# Editing a nanobody against a NifU N-terminal domain protein

The target is the NIF system FeS cluster assembly NifU N-terminal domain-containing protein from Pseudomonadota.

Target sequence: MNQRDAFYDNTHVMKDSRMSDGFTVEQTSKSNGMWLKLFSRLDPEGRTEVHYHVHGCPHLIAITSMAIRDTQKKSIQELETLDIKKYAKIIDLPKNKKRPSFFVGRCFKRMYKAFQEGLILWNFQLQIMRSKDLKQIF

Starting nanobody, numbered sequentially: QVQLVETGGGLVQPGGSLKLSCAASGSILSDYAMGWYRQAPGKQRELVATMAEFGLTYSEDSVKGRFTISRDNAKNTVYLQMNSLKPEDTAVYYCNAIRTRSTIQPYWGQGTQVTVSS

This is the structural model for those sequences.
């Protein structure tokens, strides 16, 4: 994605009708006027689907848009290696204004950890669902 | 309290298809792992397919590729699409909801009969 496209891309902005499944991660920096909310789920094949709401400067919006595009249809493991700093370079983020890059990076790291937690719980729960112990609940 | 009602069972020939529905009331399904179990006469209940609240699915090997679990959160309903049905798929099919962050009460439907016979 070139620099100009990143400032105008809203392909993955969250619509209200999709808020009922998955999980959310919300991050705010009131002192810097930055807010980001991620709406995240996995499809049946275990690949990511991520939508968002963002408020802040154009740099925050552009970095978020590029990062979100790169988080679609990925495995959870692929999210671990997402490099937010590359998007800052694409939009020529001023060297003295790294806060939007760090802010997005923290939010995506929290999303990654939420996916990991969910997967661990799912594997444990799946063992229970497959076990004979559910027999006694009938 | 969650109440689950299964529909869509019936008699079908081998190789045929059925789509089961599980409508929920009393709570929003997005907070629950949803599943389909089946029990053939004289056999233990077994898991068929399940779906996490965040979308990941699992199917037992005996039905993988033939059965697909899905949900429609707007209708508060979970489905089981069953294709390429075999006589060994004959069973009562039960819908199930379990809150994934606790070991407290699972909820069960009353079941719907699926019969695969010539």
């Amino acid at each position: 994605m070139n620099q100009r496209d990143a400032f105008y891309d809203n392909t993955h902005v969250m619509k209200d009708s999709r808020m009922s499944d998955g999980f959310t991660v919300e991050q705010t920096s009131k002192s810097n006027g930055m807010w980001l909310k991620l709406f995240s789920r996995l499809d049946p094949e275990g690949r990511t689907e991520v939508h968002y709401h963002v408020h802040g400067c154009p740099h925050l919006i552009a970095i978020t848009s590029m990062a979100i595009r790169d988080t679609q249809k990925k495995s959870i493991q692929e999210l671990e290696t997402l490099d937010i700093k590359k998007y800052a370079k694409i939009i020529d983020l001023p060297k003295n204004k790294k806060r939007p890059s760090f802010f997005v990076g923290r939010c995506f790291k929290r999303m990654y950890k939420a996916f990991q937690e969910g997967l661990i719980l799912w594997n444990f729960q799946l063992q229970i669902m497959r076990s004979k112990d559910l027999k006694q609940i009938f | 309290q969650v109440q689950l009602v299964e529909t869509g069972g019936g008699l079908v020939q081998p190789g045929g298809s059925l789509k089961l529905s599980c409508a929920a009331s009393g709570s929003i399904l997005s907070d629950y792992a949803m599943g389909w179990y089946r029990q053939a006469p004289g056999k233990q209940r077994e898991l068929v397919a399940t779906m996490a609240e965040f979308g990941l699915t699992y199917s037992e090997d005996s039905v993988k590729g033939r059965f697909t679990i899905s949900r429609d959160n707007a209708k508060n309903t979970v489905y089981l699409q069953m294709n390429s049905l075999k006589p060994e798929d004959t069973a009562v099919y039960y819908c199930n909801a379990i809150r994934t962050r606790s070991t407290i009460q699972p909820y069960w439907g009353q079941g719907t009969q699926v019969t695969v016979s010539s």

Every complex here is modeled, and every binding outcome is a prediction rather than a measurement.

## Step 1

Q: Might the F54V/R101G variant be expected to bind more poorly than the starting design, our first reference?

A: Yes, poorer binding is expected. The binder's Phe54, in CDR2, rests against target Leu42, Gly118 and Trp122 and shares a backbone hydrogen bond with Leu42. Its Arg101, in CDR3, only grazes target Leu121. The variant cannot be placed reliably, perhaps because valine underfills the ring's site.

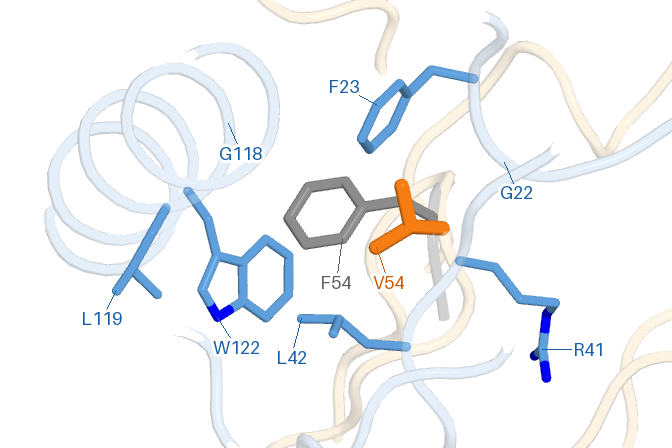
F54V overlaid on the reference pose near target Leu42 and Trp122, with the old side chain gray, the new orange and target residues blue. Here and below, any dashes link polar atoms that lie close in one sampled model; a bond that most other predictions lack is treated as absent in the text.

## Step 2

Q: What is the expected affinity change for S30G/E53I?

A: None to speak of. In CDR1, binder position 30 loses a faint touch on target Ser20. In CDR2, Ile53 gains a backbone hydrogen bond with target Gly22, but Thr57 releases target Pro44, possibly an even trade. The reference stays.

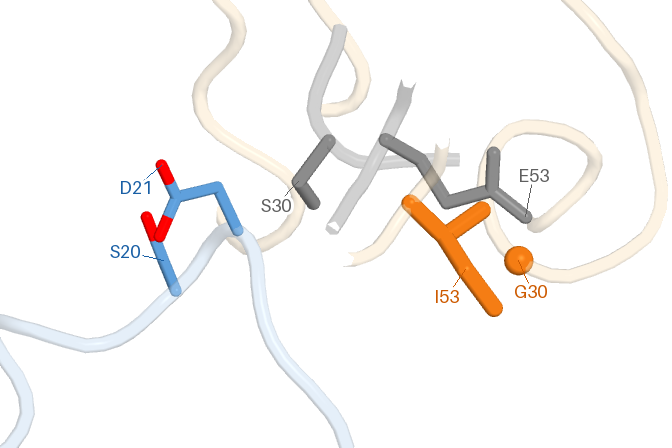
E53I and S30G beside target Ser20 and Asp21.

## Step 3

Q: Is A33I/F54N predicted to be beneficial, detrimental or neutral?

A: Detrimental, with no dependable pose. Small, polar asparagine probably suits the binder's Phe54 site badly. Isoleucine also adds bulk in CDR1, where Ala33 skims target Trp122, Gln125 and Met129, so either edit could be responsible.

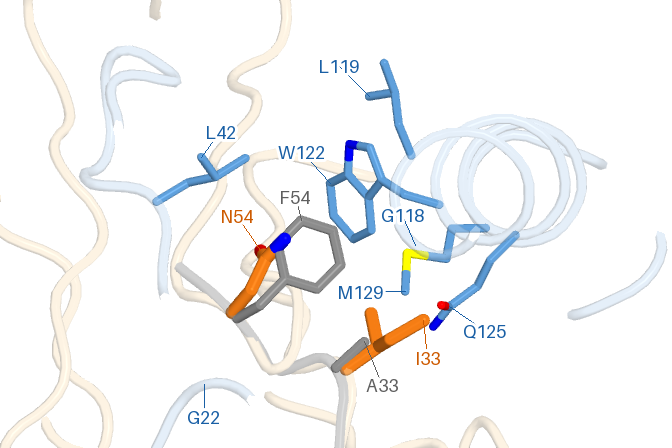
F54N and A33I overlaid on the reference pose near target Leu42, Trp122 and Gln125.

## Step 4

Q: Does G55S/T100Y do anything to predicted binding?

A: Not really, it's neutral. The binder's Ser55 hydrogen-bonds to target Asp21. In CDR3, Tyr100 extends threonine's contact with target Gln125 to Leu121, Phe124 and Ile128, and adds a hydrogen bond to Gln125. Binder Thr57 again leaves target Pro44. The added contacts bring no net gain, and the reference stays.

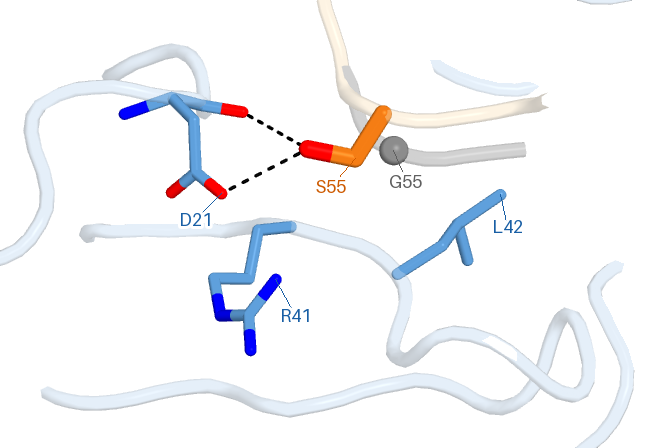
G55S beside target Asp21, Arg41 and Leu42.

## Step 5

Q: Explain what G55A/Y58G does to binding in the model.

A: It is predicted to impair binding, and the pose becomes uncertain. Glycine removes the binder's Tyr58 ring, which lies against target Leu126 and Arg130 and hydrogen-bonds to the latter. That seems the likelier cause, since position 55 accepts serine in step 4.

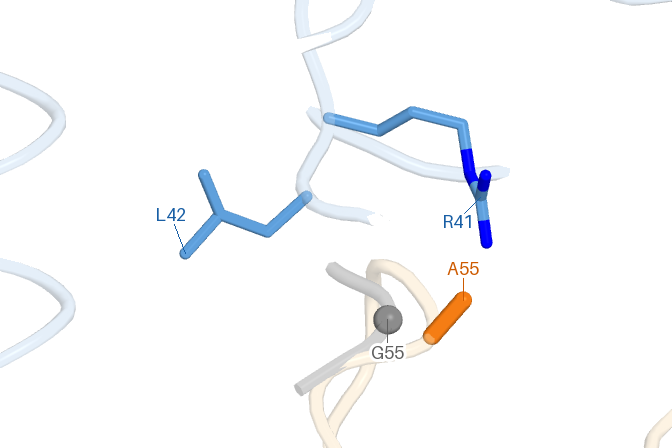
G55A overlaid on the reference pose near target Arg41 and Leu42.

## Step 6

Q: Is the E53N/I98V variant predicted to out-bind the reference?

A: Yes, and it becomes the new reference. The binder's Asn53, like the glutamate before it, only brushes target Asp21 and Gly22. In CDR3, Val98 gives up isoleucine's packing against target Met129 and Leu134. These contacts do not explain the gain, but changes elsewhere may: although binder Thr57 leaves target Pro44, Phe54 now reaches target Phe23 and Leu119, and Asn73 bonds to the target's Ser20 backbone.

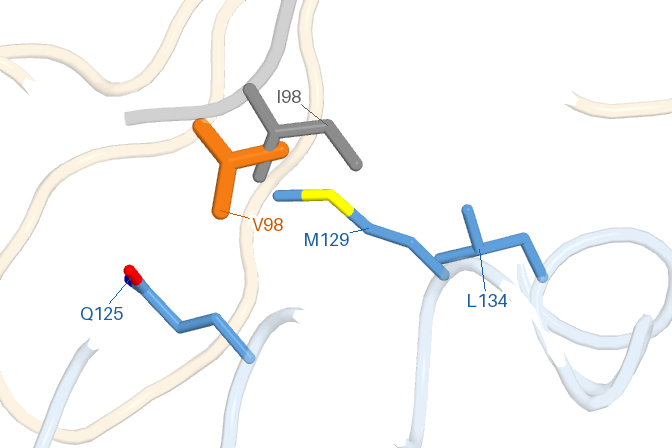
I98V beside target Gln125, Met129 and Leu134.

## Step 7

Q: Might the Y58F variant be expected to bind more poorly?

A: No; it should bind better, and the edit is carried forward. The binder's Phe58 still lies against target Leu126 and Arg130, without the hydrogen bond, while Thr57 settles back onto target Pro44. The ring appears to be the useful part; the hydroxyl's bond may not repay the cost of shedding water.

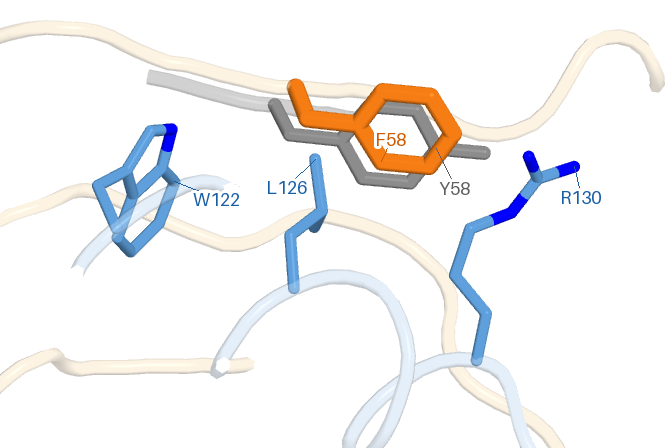
Y58F beside target Trp122, Leu126 and Arg130.

## Step 8

Q: What is the expected affinity change for F54E/L56I/F58Y?

A: A large decrease, with no credible pose. Glutamate puts a charge where the binder's Phe54 sits among target Phe23, Leu42, Leu119 and Trp122, which is probably costly. Binder Leu56 makes only light contacts, and F58Y undoes the previous gain, so the blame may be shared.

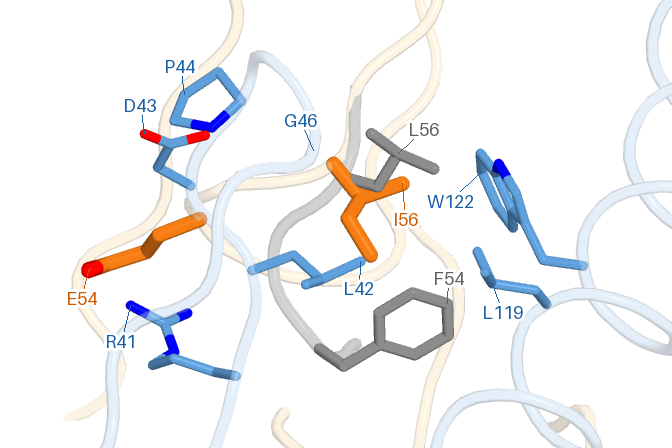
F54E and L56I overlaid on the reference pose near target Leu42, Pro44 and Trp122.

## Step 9

Q: Choose one label for the predicted effect of T57S/R99F: beneficial, detrimental or neutral.

A: Detrimental, strongly so. The binder's Ser57 loses threonine's packing and hydrogen bond with target Pro44. In CDR3, Phe99 lacks the bond that arginine's backbone makes to target Gln125. Binder Phe54 also slips off target Trp122, and the salt bridge from binder Glu60 to target Arg130 breaks. These losses may add up.

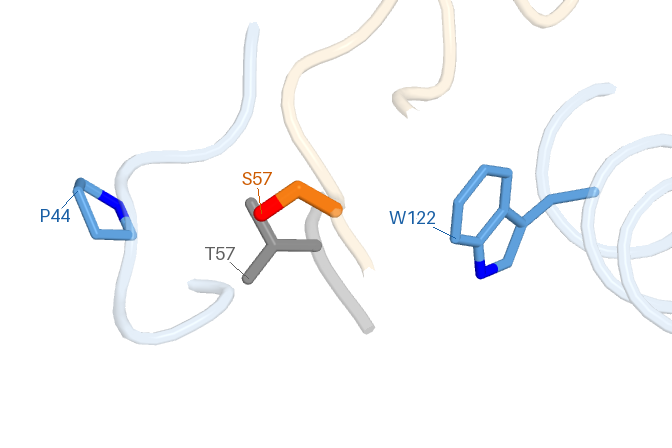
T57S beside target Pro44 and Trp122.

## Step 10

Q: Does A33P do anything to predicted binding?

A: Yes, it weakens it. The binder's Pro33 presses on target Gln125, but Phe54 loses target Leu119 and Trp122, and Thr50 loses target Met129. In this setting, the new contact seems to come at the expense of CDR2's fit.

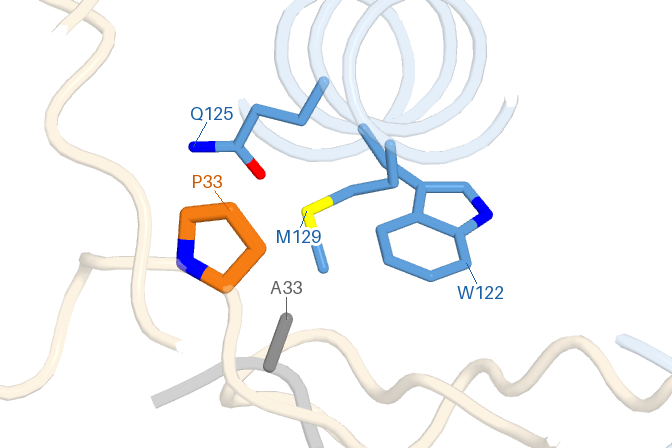
A33P beside target Trp122, Gln125 and Met129.

## Step 11

Q: Explain what T100S does to binding in the model.

A: It is predicted to impair binding severely. The binder's Thr100 only grazes target Gln125, and serine only grazes target Leu121. Yet the pose shifts, and binder Thr57 no longer rests on target Pro44. Such faint contacts do not explain the loss; threonine's branched side chain may help shape CDR3.

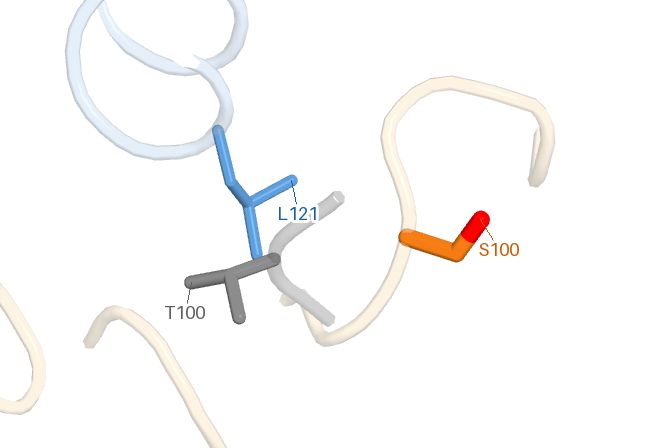
T100S near target Leu121, with the old binder overlaid on the new pose.

## Step 12

Q: Can the A33F/T57F variant be expected to out-bind the reference?

A: No, it falls short. The binder's Phe33 covers target Leu121, Trp122 and Gln125, but Phe57 abandons target Pro44 and hardly reaches Trp122. The salt bridge from binder Glu60 to target Arg130 also goes. The added packing apparently fails to cover these losses.

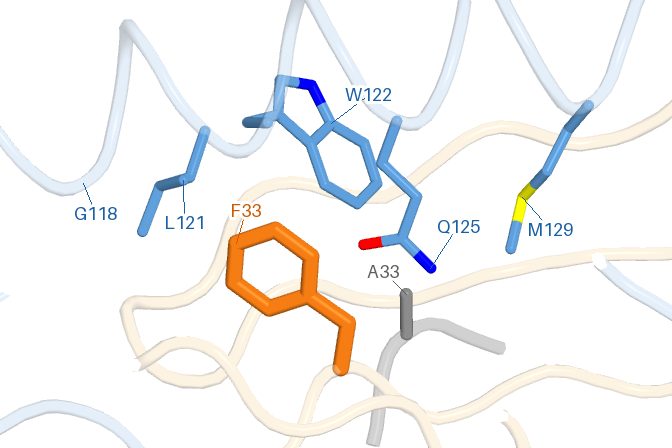
A33F beside target Leu121, Trp122 and Gln125.

## Step 13

Q: Might F58Y/R101N/S102N be expected to bind more poorly?

A: Yes, poorer binding is expected. The binder's Tyr58 regains its hydrogen bond to target Arg130, while CDR3 positions 101 and 102 make little contact before or after. The result agrees with step 7's preference for phenylalanine, though the asparagines may contribute.

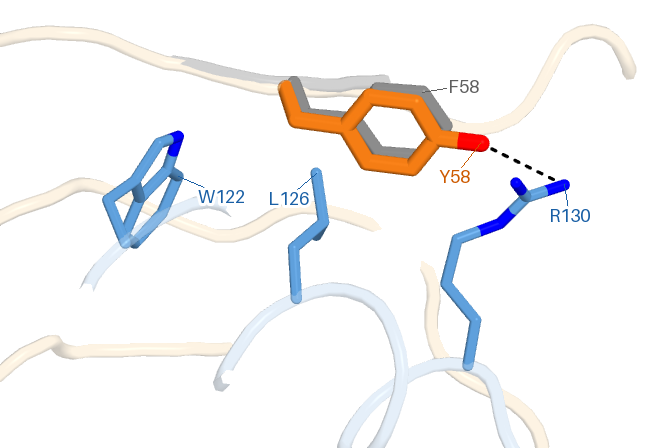
F58Y beside target Trp122, Leu126 and Arg130.

## Step 14

Q: What is the expected affinity change for F54P?

A: A large decrease, and no trustworthy pose emerges. This single edit isolates the importance of the binder's Phe54. Proline removes the aromatic ring and constrains the backbone, so it probably disrupts both the hydrophobic packing and the backbone pairing with target Leu42.

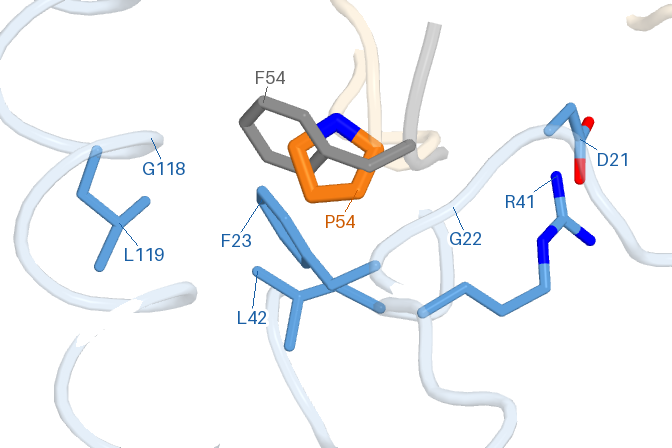
F54P overlaid on the reference pose near target Phe23, Leu42 and Leu119.

## Step 15

Q: Is F54E/T100Q predicted to be beneficial, detrimental or neutral?

A: Detrimental by a wide margin, again without a reliable pose. As in step 8, glutamate replaces the binder's ring at a largely nonpolar site. That is a plausible cause, but step 11 shows that binder position 100 can be sensitive too.

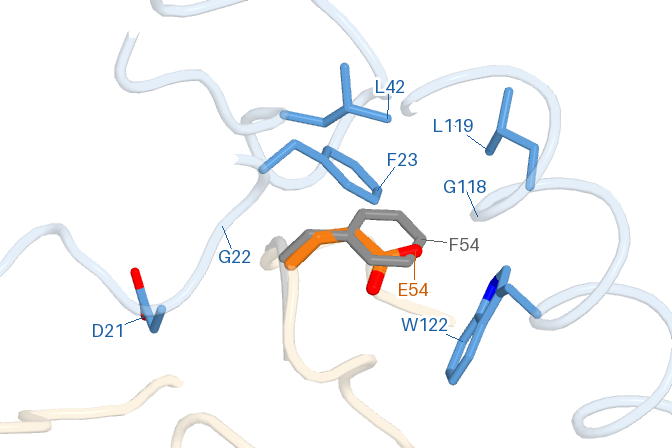
F54E overlaid on the reference pose near target Phe23, Leu42 and Trp122.

## Step 16

Q: Does A33P/T57I/R99T do anything to predicted binding?

A: Yes, it strengthens it greatly, and all three edits are kept. The pose shifts. The binder's Pro33 now nestles against target Leu121, Trp122 and Gln125, with a backbone hydrogen bond to Gln125. Ile57 lets go of target Pro44, and Thr99 lacks arginine's backbone bond to target Gln125. Binder Tyr32 gains target Leu121, and Tyr37 gains target Gln125 and Ile128. Since A33P alone is unfavorable, the benefit seems to need one or both partner edits, perhaps because they let the binder reseat.

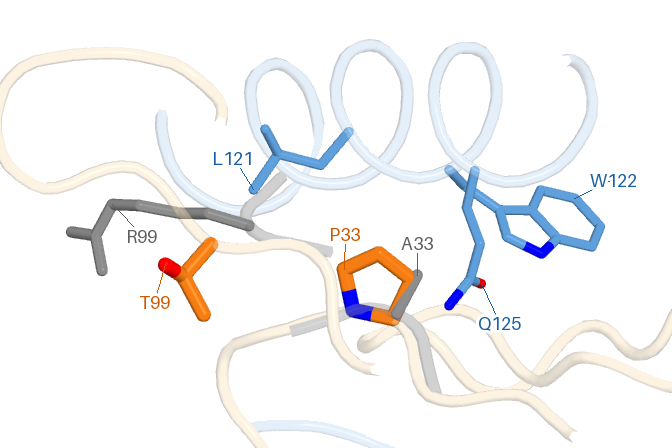
A33P and R99T near target Leu121, Trp122 and Gln125, with the old binder overlaid on the new pose.

## What this target wants

The best design comes from step 16 and carries A33P, E53N, T57I, Y58F, I98V and R99T. It is predicted to bind far better than the start, with a confidently modeled interface.

Final sequence: QVQLVETGGGLVQPGGSLKLSCAASGSILSDYPMGWYRQAPGKQRELVATMANFGLIFSEDSVKGRFTISRDNAKNTVYLQMNSLKPEDTAVYYCNAVTTRSTIQPYWGQGTQVTVSS

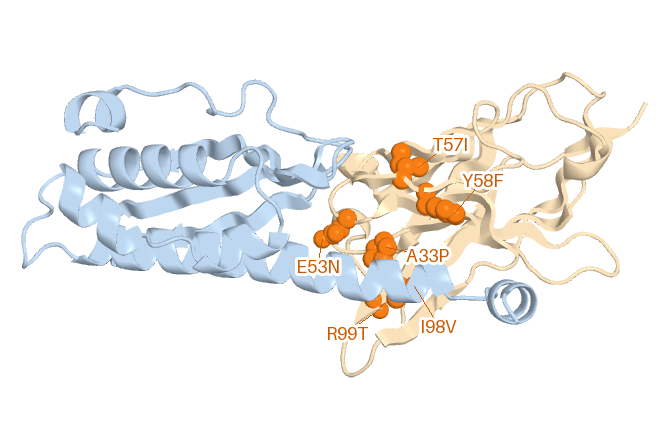
The final complex, with the target pale blue, the binder pale orange and side chains that differ from the start as orange spheres.

Above all, the predictions favor a large aromatic side chain at binder position 54, set among target Phe23, Leu42, Phe115, Gly118, Leu119 and Trp122. Backbone hydrogen bonds from binder positions 53, 54 and 55 to target Phe23, Leu42 and Asp21 secure that loop. At binder position 58, phenylalanine is preferred to tyrosine against target Leu126.

Along the target helix bearing Leu121, Trp122, Phe124 and Gln125, the favored design uses compact side chains: binder Pro33, Val98, Thr100 and Ile104. Binder Thr50 and Asn96 add hydrogen bonds to target Trp122 and Gln125, respectively. Pro33 is favored only alongside the edits at 57 and 99.

The predictions argue against small, polar, charged or proline replacements at binder position 54, serine at 100, and probably glycine at 58. They also warn against adding contacts or hydrogen bonds that cost the binder its fit elsewhere.